# Fitting a minibinder to a polar enzyme surface

A site that mixes charged side chains, histidines and aromatic rings poses a chemical problem: a binder must cover the nonpolar surfaces while replacing the hydrogen bonds that polar groups make with water. Here that site belongs to a dienelactone hydrolase family protein from Polycladospora coralii, and the binder is a helical protein of 72 residues.

Target sequence: MSAKAMVILMHEIYGVNDHMHHMQKQLIADGYDTLCLDLYDGKQFELHEGHRAYSYFKQEVGFTKASDHLIHKMKELRGQYPFLFVIGFSVGATSAWLSCTASELCDGVVCYYGSRIRDYTDQTPKCPTLLIFAEHEVHFDVGALMGVLSHHPQTVLKRFYGAHGFSNPYAKAYNEEAAKQAYTQSLWFLEQVKNKKENKLLRECN

Starting binder: MDIIEKMEELFNQQKDNEEFWDAFNKLFEEYGLTEGDIENAGGNPEQDKEYEEKLQKMYEILKAAGFVKDEK

The two are predicted to dock like this:
Amino acid sequence: MSAKAMVILMHEIYGVNDHMHHMQKQLIADGYDTLCLDLYDGKQFELHEGHRAYSYFKQEVGFTKASDHLIHKMKELRGQYPFLFVIGFSVGATSAWLSCTASELCDGVVCYYGSRIRDYTDQTPKCPTLLIFAEHEVHFDVGALMGVLSHHPQTVLKRFYGAHGFSNPYAKAYNEEAAKQAYTQSLWFLEQVKNKKENKLLRECN
Amino acid sequence: MDIIEKMEELFNQQKDNEEFWDAFNKLFEEYGLTEGDIENAGGNPEQDKEYEEKLQKMYEILKAAGFVKDEK
């Protein structure tokens, strides 16, 4: 029987919303416990309020505090779950990247279109990491970024058709096929990490 | 001060002004901006050119509407 696993979700600029609840339902249906770390203490922004939301993120949270908040949550949960994972989106993906370059508290991390990871490429993740990028990003060269990131050990890089935010069913950018493919890759990645760790534990007991 | 910095300063000055955000969000839609523009602003000036030109036009409209203080 597969051991219990927790997936911490790191939300986008909008706060904990229907996209995050949708992800939780998918993960629960696939056998994972999950929670969404609320960086905004209950505050939400509508999808048409993106600049206001991002301005709020920068002023009231920021990547350092988001990463620290995640690290604190992981410390609370580490002893409760043999497998602890993080999936982050947009600012949440970059925050998750930073937490996993700064600590060894989770077993794997998935980063959906963490475009600001490009500012932190000289840091090395301390766990298996799946990086999911949108094919179309207006403000930077995704291919070049993936080239740089491919030099890190423990990274798996995937690029899917669509624009930033393609996995959010409620957004204009939503691409159902890309979102489905990305989620399938995320699940496969989490299961591979679980299987590898379980096999190592069995060998050490024997 | 470039247009990205001017807009960020304006967002800070107007952060609690609902009339400002109503006006800005309408312009965002009218100018065809997307979520991909928001987080990545100021990342690559060459690839940012179209975005910055739109922001400059939006800034002038918001200034004409009285939302911008002249600090010179």

All structures and binding effects here are computed estimates that only experiments could confirm. Each trial makes substitutions in the reference, the best binder so far.

## Trial 1

What does p.Phe11Leu + p.Glu18Ile do to the starting binder?

Prediction: Computed binding goes down sharply. Leucine keeps phenylalanine's contact with target His51, but isoleucine gives up glutamate's salt bridge to target Arg52. The lost charge pair, the lost ring or both could be responsible.

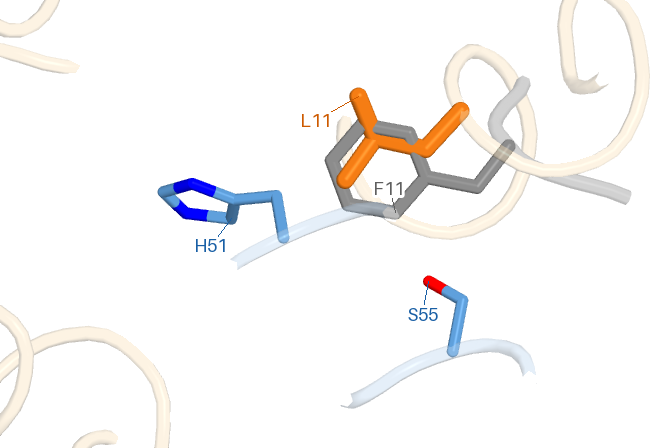
Binder p.Phe11Leu is shown with the old side chain gray, the new one orange, and target His51 and Ser55 blue. Only one of the repeated predictions is pictured each time, with dashes for its possible hydrogen bonds; the text follows the consensus of the predictions, so the two can differ.

## Trial 2

How does p.Glu39Ala + p.Tyr51Phe fare?

Prediction: It greatly underperforms in silico. Binder Glu39 hydrogen-bonds to target Ser90 and His164 and lies against Tyr54, whereas alanine only touches His164. Binder Phe51 lacks the hydroxyl that bonded to target His51. Both substitutions remove polar interactions, so neither can be singled out.

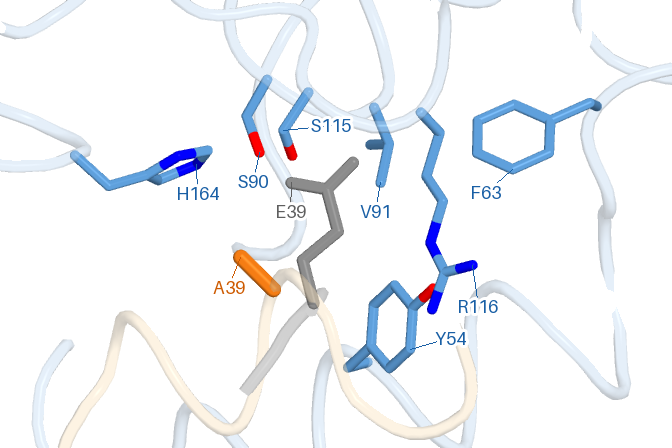
Binder p.Glu39Ala appears among target Tyr54, Ser90, Arg116 and His164.

## Trial 3

What follows from p.Gly36Gln + p.Asp37Ser?

Prediction: The pair is expected to reduce affinity greatly. In the reference, binder Gly36 grazes target His139 and His164, while binder Asp37 hydrogen-bonds to that same His139. The variant cannot be placed reliably, so crowding or a lost bond remains conjecture.

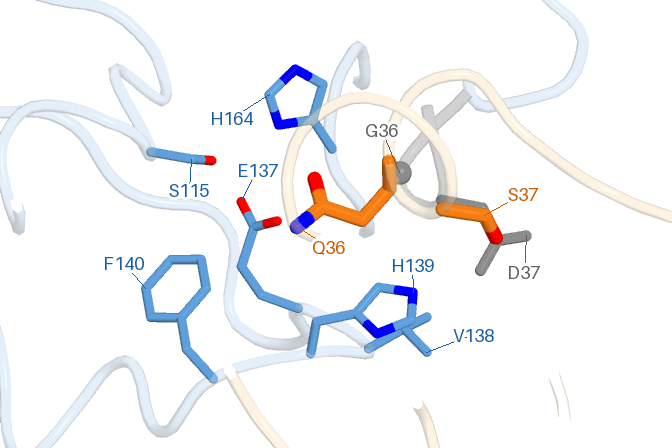
Binder p.Gly36Gln + p.Asp37Ser is drawn beside target Glu137, His139 and His164.

## Trial 4

What happens with p.Glu35Gln?

Prediction: Computed binding goes up, making this the reference. Binder Glu35, in helix 3, holds a negative charge near target Glu12. Glutamine hydrogen-bonds to that carboxylate and still rests against target Tyr14 and His164. The gain plausibly comes from replacing repulsion with a donor of similar shape.

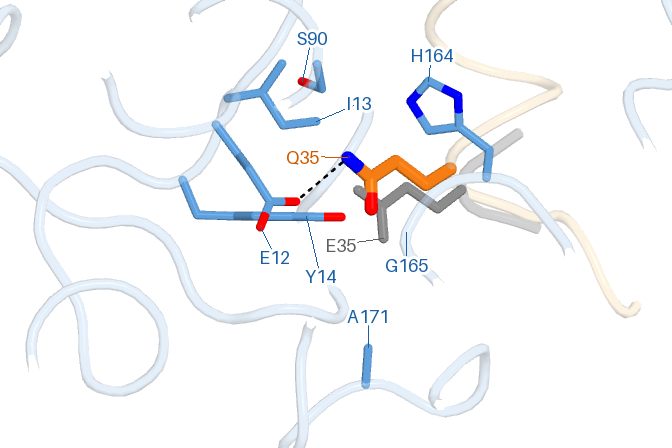
Binder p.Glu35Gln sits near target Glu12, Tyr14 and His164.

## Trial 5

How does p.Asp16Gln + p.Asn40Glu compare with the reference?

Prediction: It underperforms in silico. Binder position 16 stays at the fringe of target Arg52. Binder Asn40 hydrogen-bonds to target Ser115, Arg118 and Glu137; glutamate rearranges this network and brings a like charge toward Glu137, a likely cost.

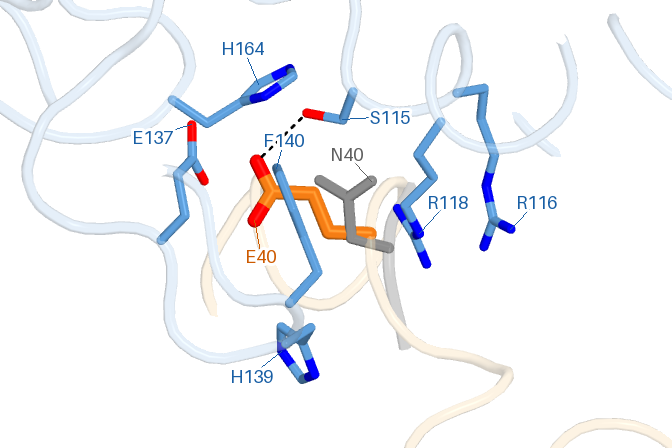
Binder p.Asn40Glu is shown with target Ser115, Arg118 and Glu137.

## Trial 6

Which way does p.Phe24Ser + p.Gln47Lys move computed binding?

Prediction: It goes up, and both substitutions carry forward. Serine adds a hydrogen bond to target His51, which phenylalanine only leaned on, and binder Asn25 also engages that histidine. Lysine, like glutamine, lies along target His139 and Phe140. The new bonds may help, although others disappear and neither substitution is tested alone.

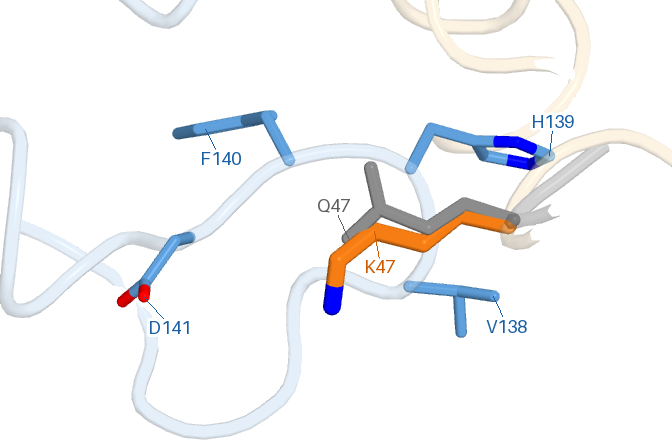
Binder p.Gln47Lys appears alongside target His139, Phe140 and Asp141.

## Trial 7

What is the effect of p.Glu8Gln + p.Asn40Thr?

Prediction: This combination is expected to reduce affinity. Neutralizing binder Glu8 removes its salt bridge to target Lys58. Threonine touches target Ser115 and Phe140 but lacks asparagine's side-chain hydrogen bonds. Either loss could matter.

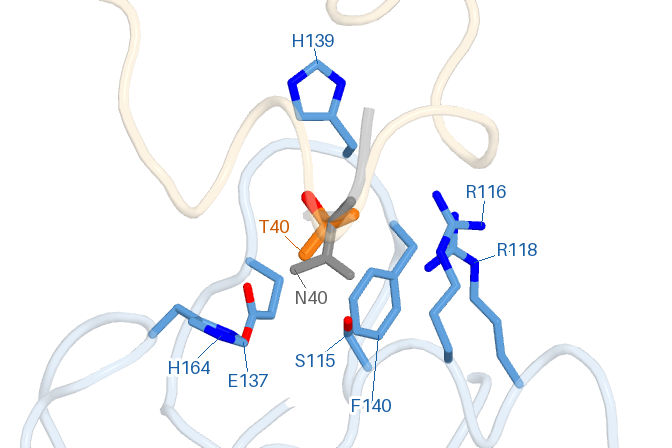
Binder p.Asn40Thr is drawn among target Ser115, Arg118, Glu137 and Phe140.

## Trial 8

How does the binder respond to p.Tyr51Glu?

Prediction: Computed binding goes down steeply. Binder Tyr51, in helix 4, rests against target His139, and glutamate hydrogen-bonds to it instead. That bond apparently cannot repay the loss of aromatic packing, perhaps because a carboxylate is costly to draw out of water.

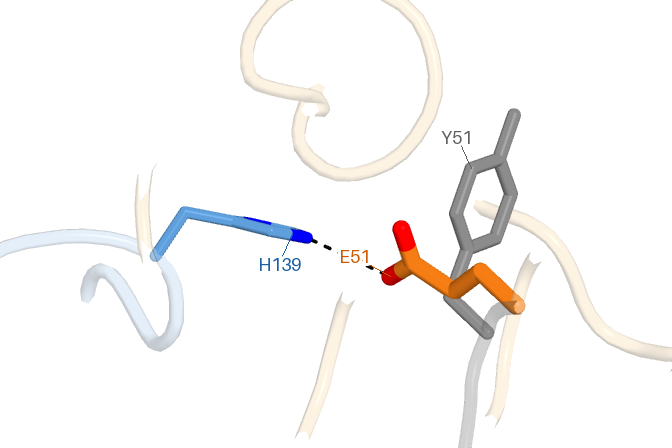
Binder p.Tyr51Glu is shown next to target His139.

## Trial 9

What comes of p.Gly36Ala + p.Glu39Asp?

Prediction: The variant underperforms in silico by a wide margin. Aspartate retains glutamate's hydrogen bonds to target Ser90 and His164, but the shorter chain loses packing against target Ile13, Tyr54 and His164. Alanine makes only glancing contact. Reach at binder position 39 may matter, though the added methyl at 36 could also interfere.

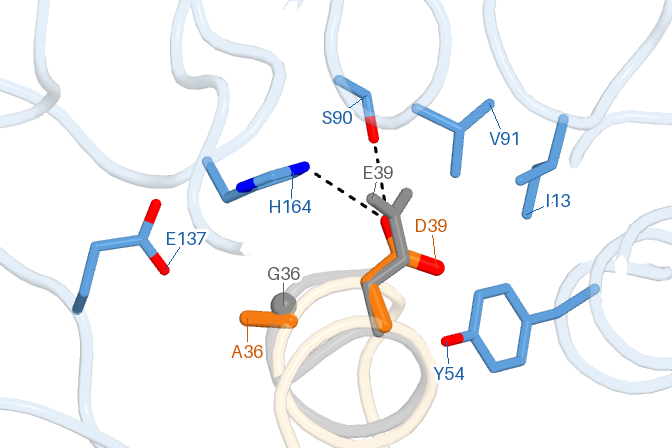
Binder p.Gly36Ala + p.Glu39Asp appears with target Ile13, Tyr54, Ser90 and His164.

## Trial 10

Where does p.Asn12Val + p.Asn25Thr leave the design?

Prediction: It outperforms the reference in silico and replaces it. Valine keeps contact with target Gln59 without asparagine's hydrogen bond. Threonine stays against target His48 but releases target Glu49 and His51. These contacts do not explain the gain.

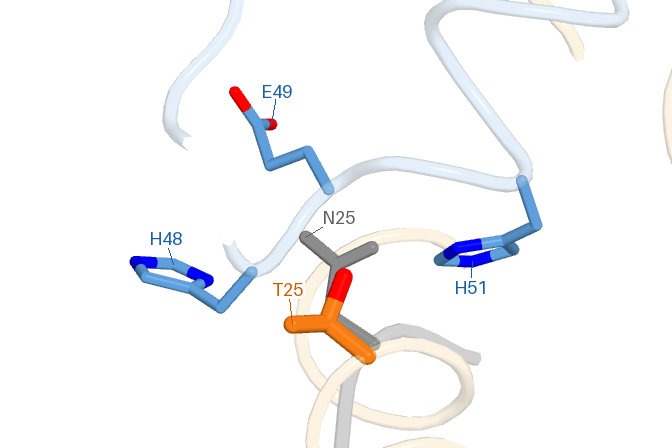
Binder p.Asn25Thr sits beside target His48, Glu49 and His51.

## Trial 11

What results from p.Asn40Lys + p.Lys47Met?

Prediction: Computed binding goes down. Binder Lys40 forms a salt bridge with target Glu137 but forfeits asparagine's side-chain hydrogen bonds. Methionine keeps its predecessor's contacts and adds target Val138. A charge pair may be a poor exchange for the amide's network, although methionine's share is unknown.

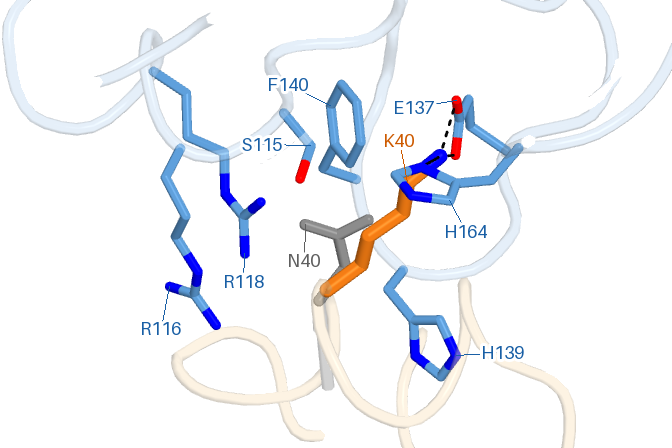
Binder p.Asn40Lys is pictured with target Ser115, Arg118 and Glu137.

## Trial 12

How does p.Ser24Phe + p.Ala41Met perform?

Prediction: Expect it to reduce affinity substantially. Restoring phenylalanine removes serine's hydrogen bond to target His51. Methionine, in a binder loop, gains backbone hydrogen bonds with target Arg116 and Arg118. However, binder Gln35 loses its bond to target Glu12, and binder Asn40 its side-chain bond to target Arg118, suggesting a disturbed fit around helix 3.

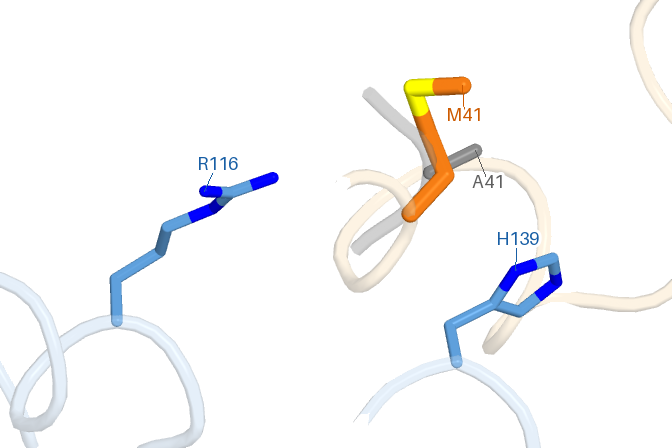
Binder p.Ala41Met is drawn near target Arg116 and His139.

## Trial 13

What does p.Glu39Tyr change?

Prediction: The binder underperforms in silico. Tyrosine fits against target Tyr54, Val91 and their neighbors, but glutamate's hydrogen bonds to target Ser90 and His164 vanish, as does the bond from binder Gln35 to target Glu12. Broader packing seems insufficient compensation.

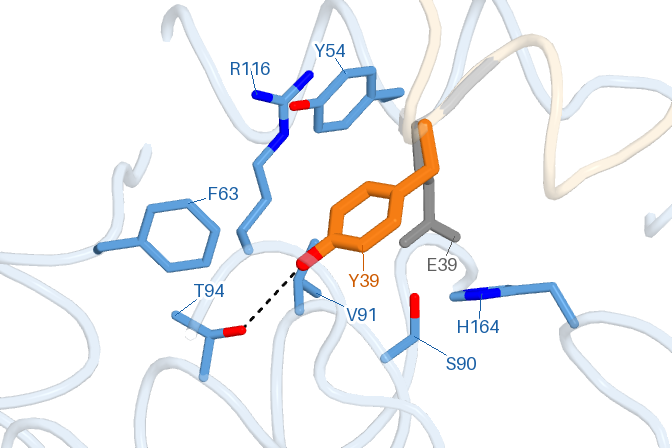
Binder p.Glu39Tyr appears amid target Tyr54, Ser90, Val91 and His164.

## Trial 14

How does p.Phe28Tyr + p.Ile38Val turn out?

Prediction: Computed binding is essentially unchanged, and the reference stays. Tyrosine preserves the ring contact with target His51, while valine, like isoleucine, meets target Gly50, His51 and Tyr54. Both positions appear to tolerate these close relatives.

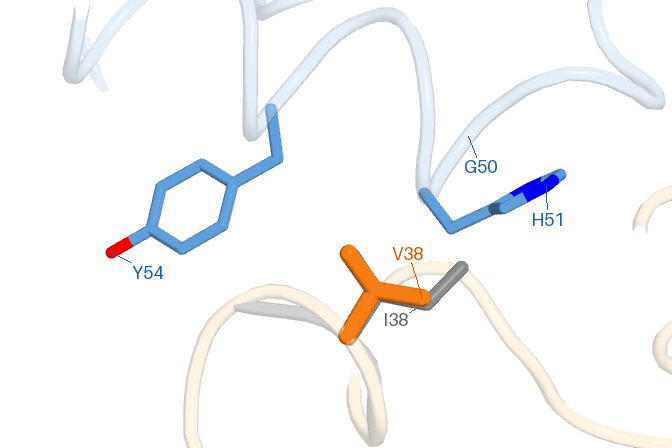
Binder p.Ile38Val is shown by target Gly50, His51 and Tyr54.

## Trial 15

What should we expect from p.Phe11Ser + p.Asn40His?

Prediction: Computed binding goes down. Serine trades phenylalanine's packing against target His51 and Ser55 for a hydrogen bond to His51. Binder His40 bonds to target Arg118 and His164, but loses asparagine's bonds to target Ser115 and Glu137. Either exchange may contribute.

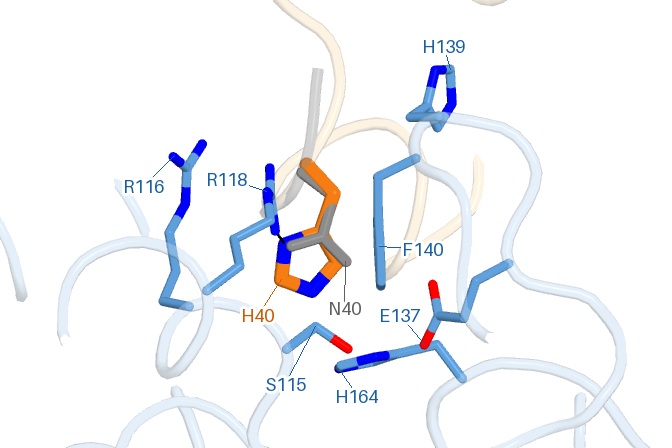
Binder p.Asn40His sits among target Ser115, Arg118, Glu137 and His164.

## Trial 16

What does p.Lys15Glu + p.Glu39Tyr bring?

Prediction: It is expected to reduce affinity severely. No dependable binding arrangement emerges, so the new contacts are unknown. Because p.Glu39Tyr alone costs less, the charge reversal probably adds harm, perhaps through repulsion from target Glu60, which binder Lys15 only brushes.

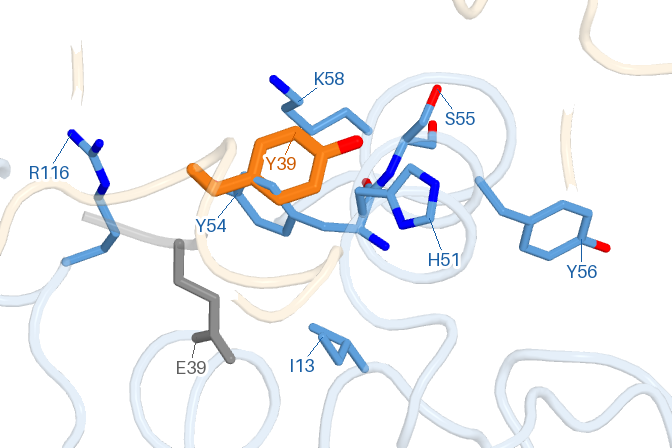
Binder p.Glu39Tyr, with the variant overlaid on the earlier design's pose, is shown with target Ile13, Tyr54 and Arg116.

## What this target wants

The best design is that of trial 10, carrying p.Asn12Val + p.Phe24Ser + p.Asn25Thr + p.Glu35Gln + p.Gln47Lys. It far outperforms the starting binder in silico, and its interface is modelled with confidence.

Final binder: MDIIEKMEELFVQQKDNEEFWDASTKLFEEYGLTQGDIENAGGNPEKDKEYEEKLQKMYEILKAAGFVKDEK

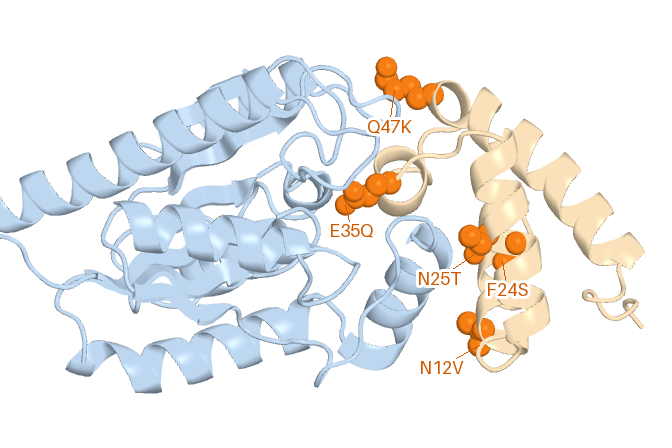
The whole final complex has the target pale blue, the binder pale orange, and side chains that differ from the start as orange spheres.

The predictions favor close polar matching along binder helix 3. Gln35 offers a neutral donor to target Glu12, Glu39 reaches target Ser90 and His164 with a long acidic chain, and Asn40 links target Ser115, Arg118 and Glu137 through a compact amide.

Around this center, the favored binder surrounds target His51 with aromatic Phe11, Trp21 and Phe28, aliphatic Ile38 and small, polar Ser24. Target His139 meets the ring of binder Tyr51 and the carboxylates of binder Asp37 and Asp48. Binder Glu8 and Glu18 pair with target Lys58 and Arg52, respectively. Most of these contributions are not isolated.

The predictions disfavor glutamate at binder position 35 or 51, and tyrosine at 39. Paired substitutions also caution against shortening binder Glu39, enlarging Gly36, or replacing Phe11 or Asn40. On this surface, added contacts alone do not assure better computed binding.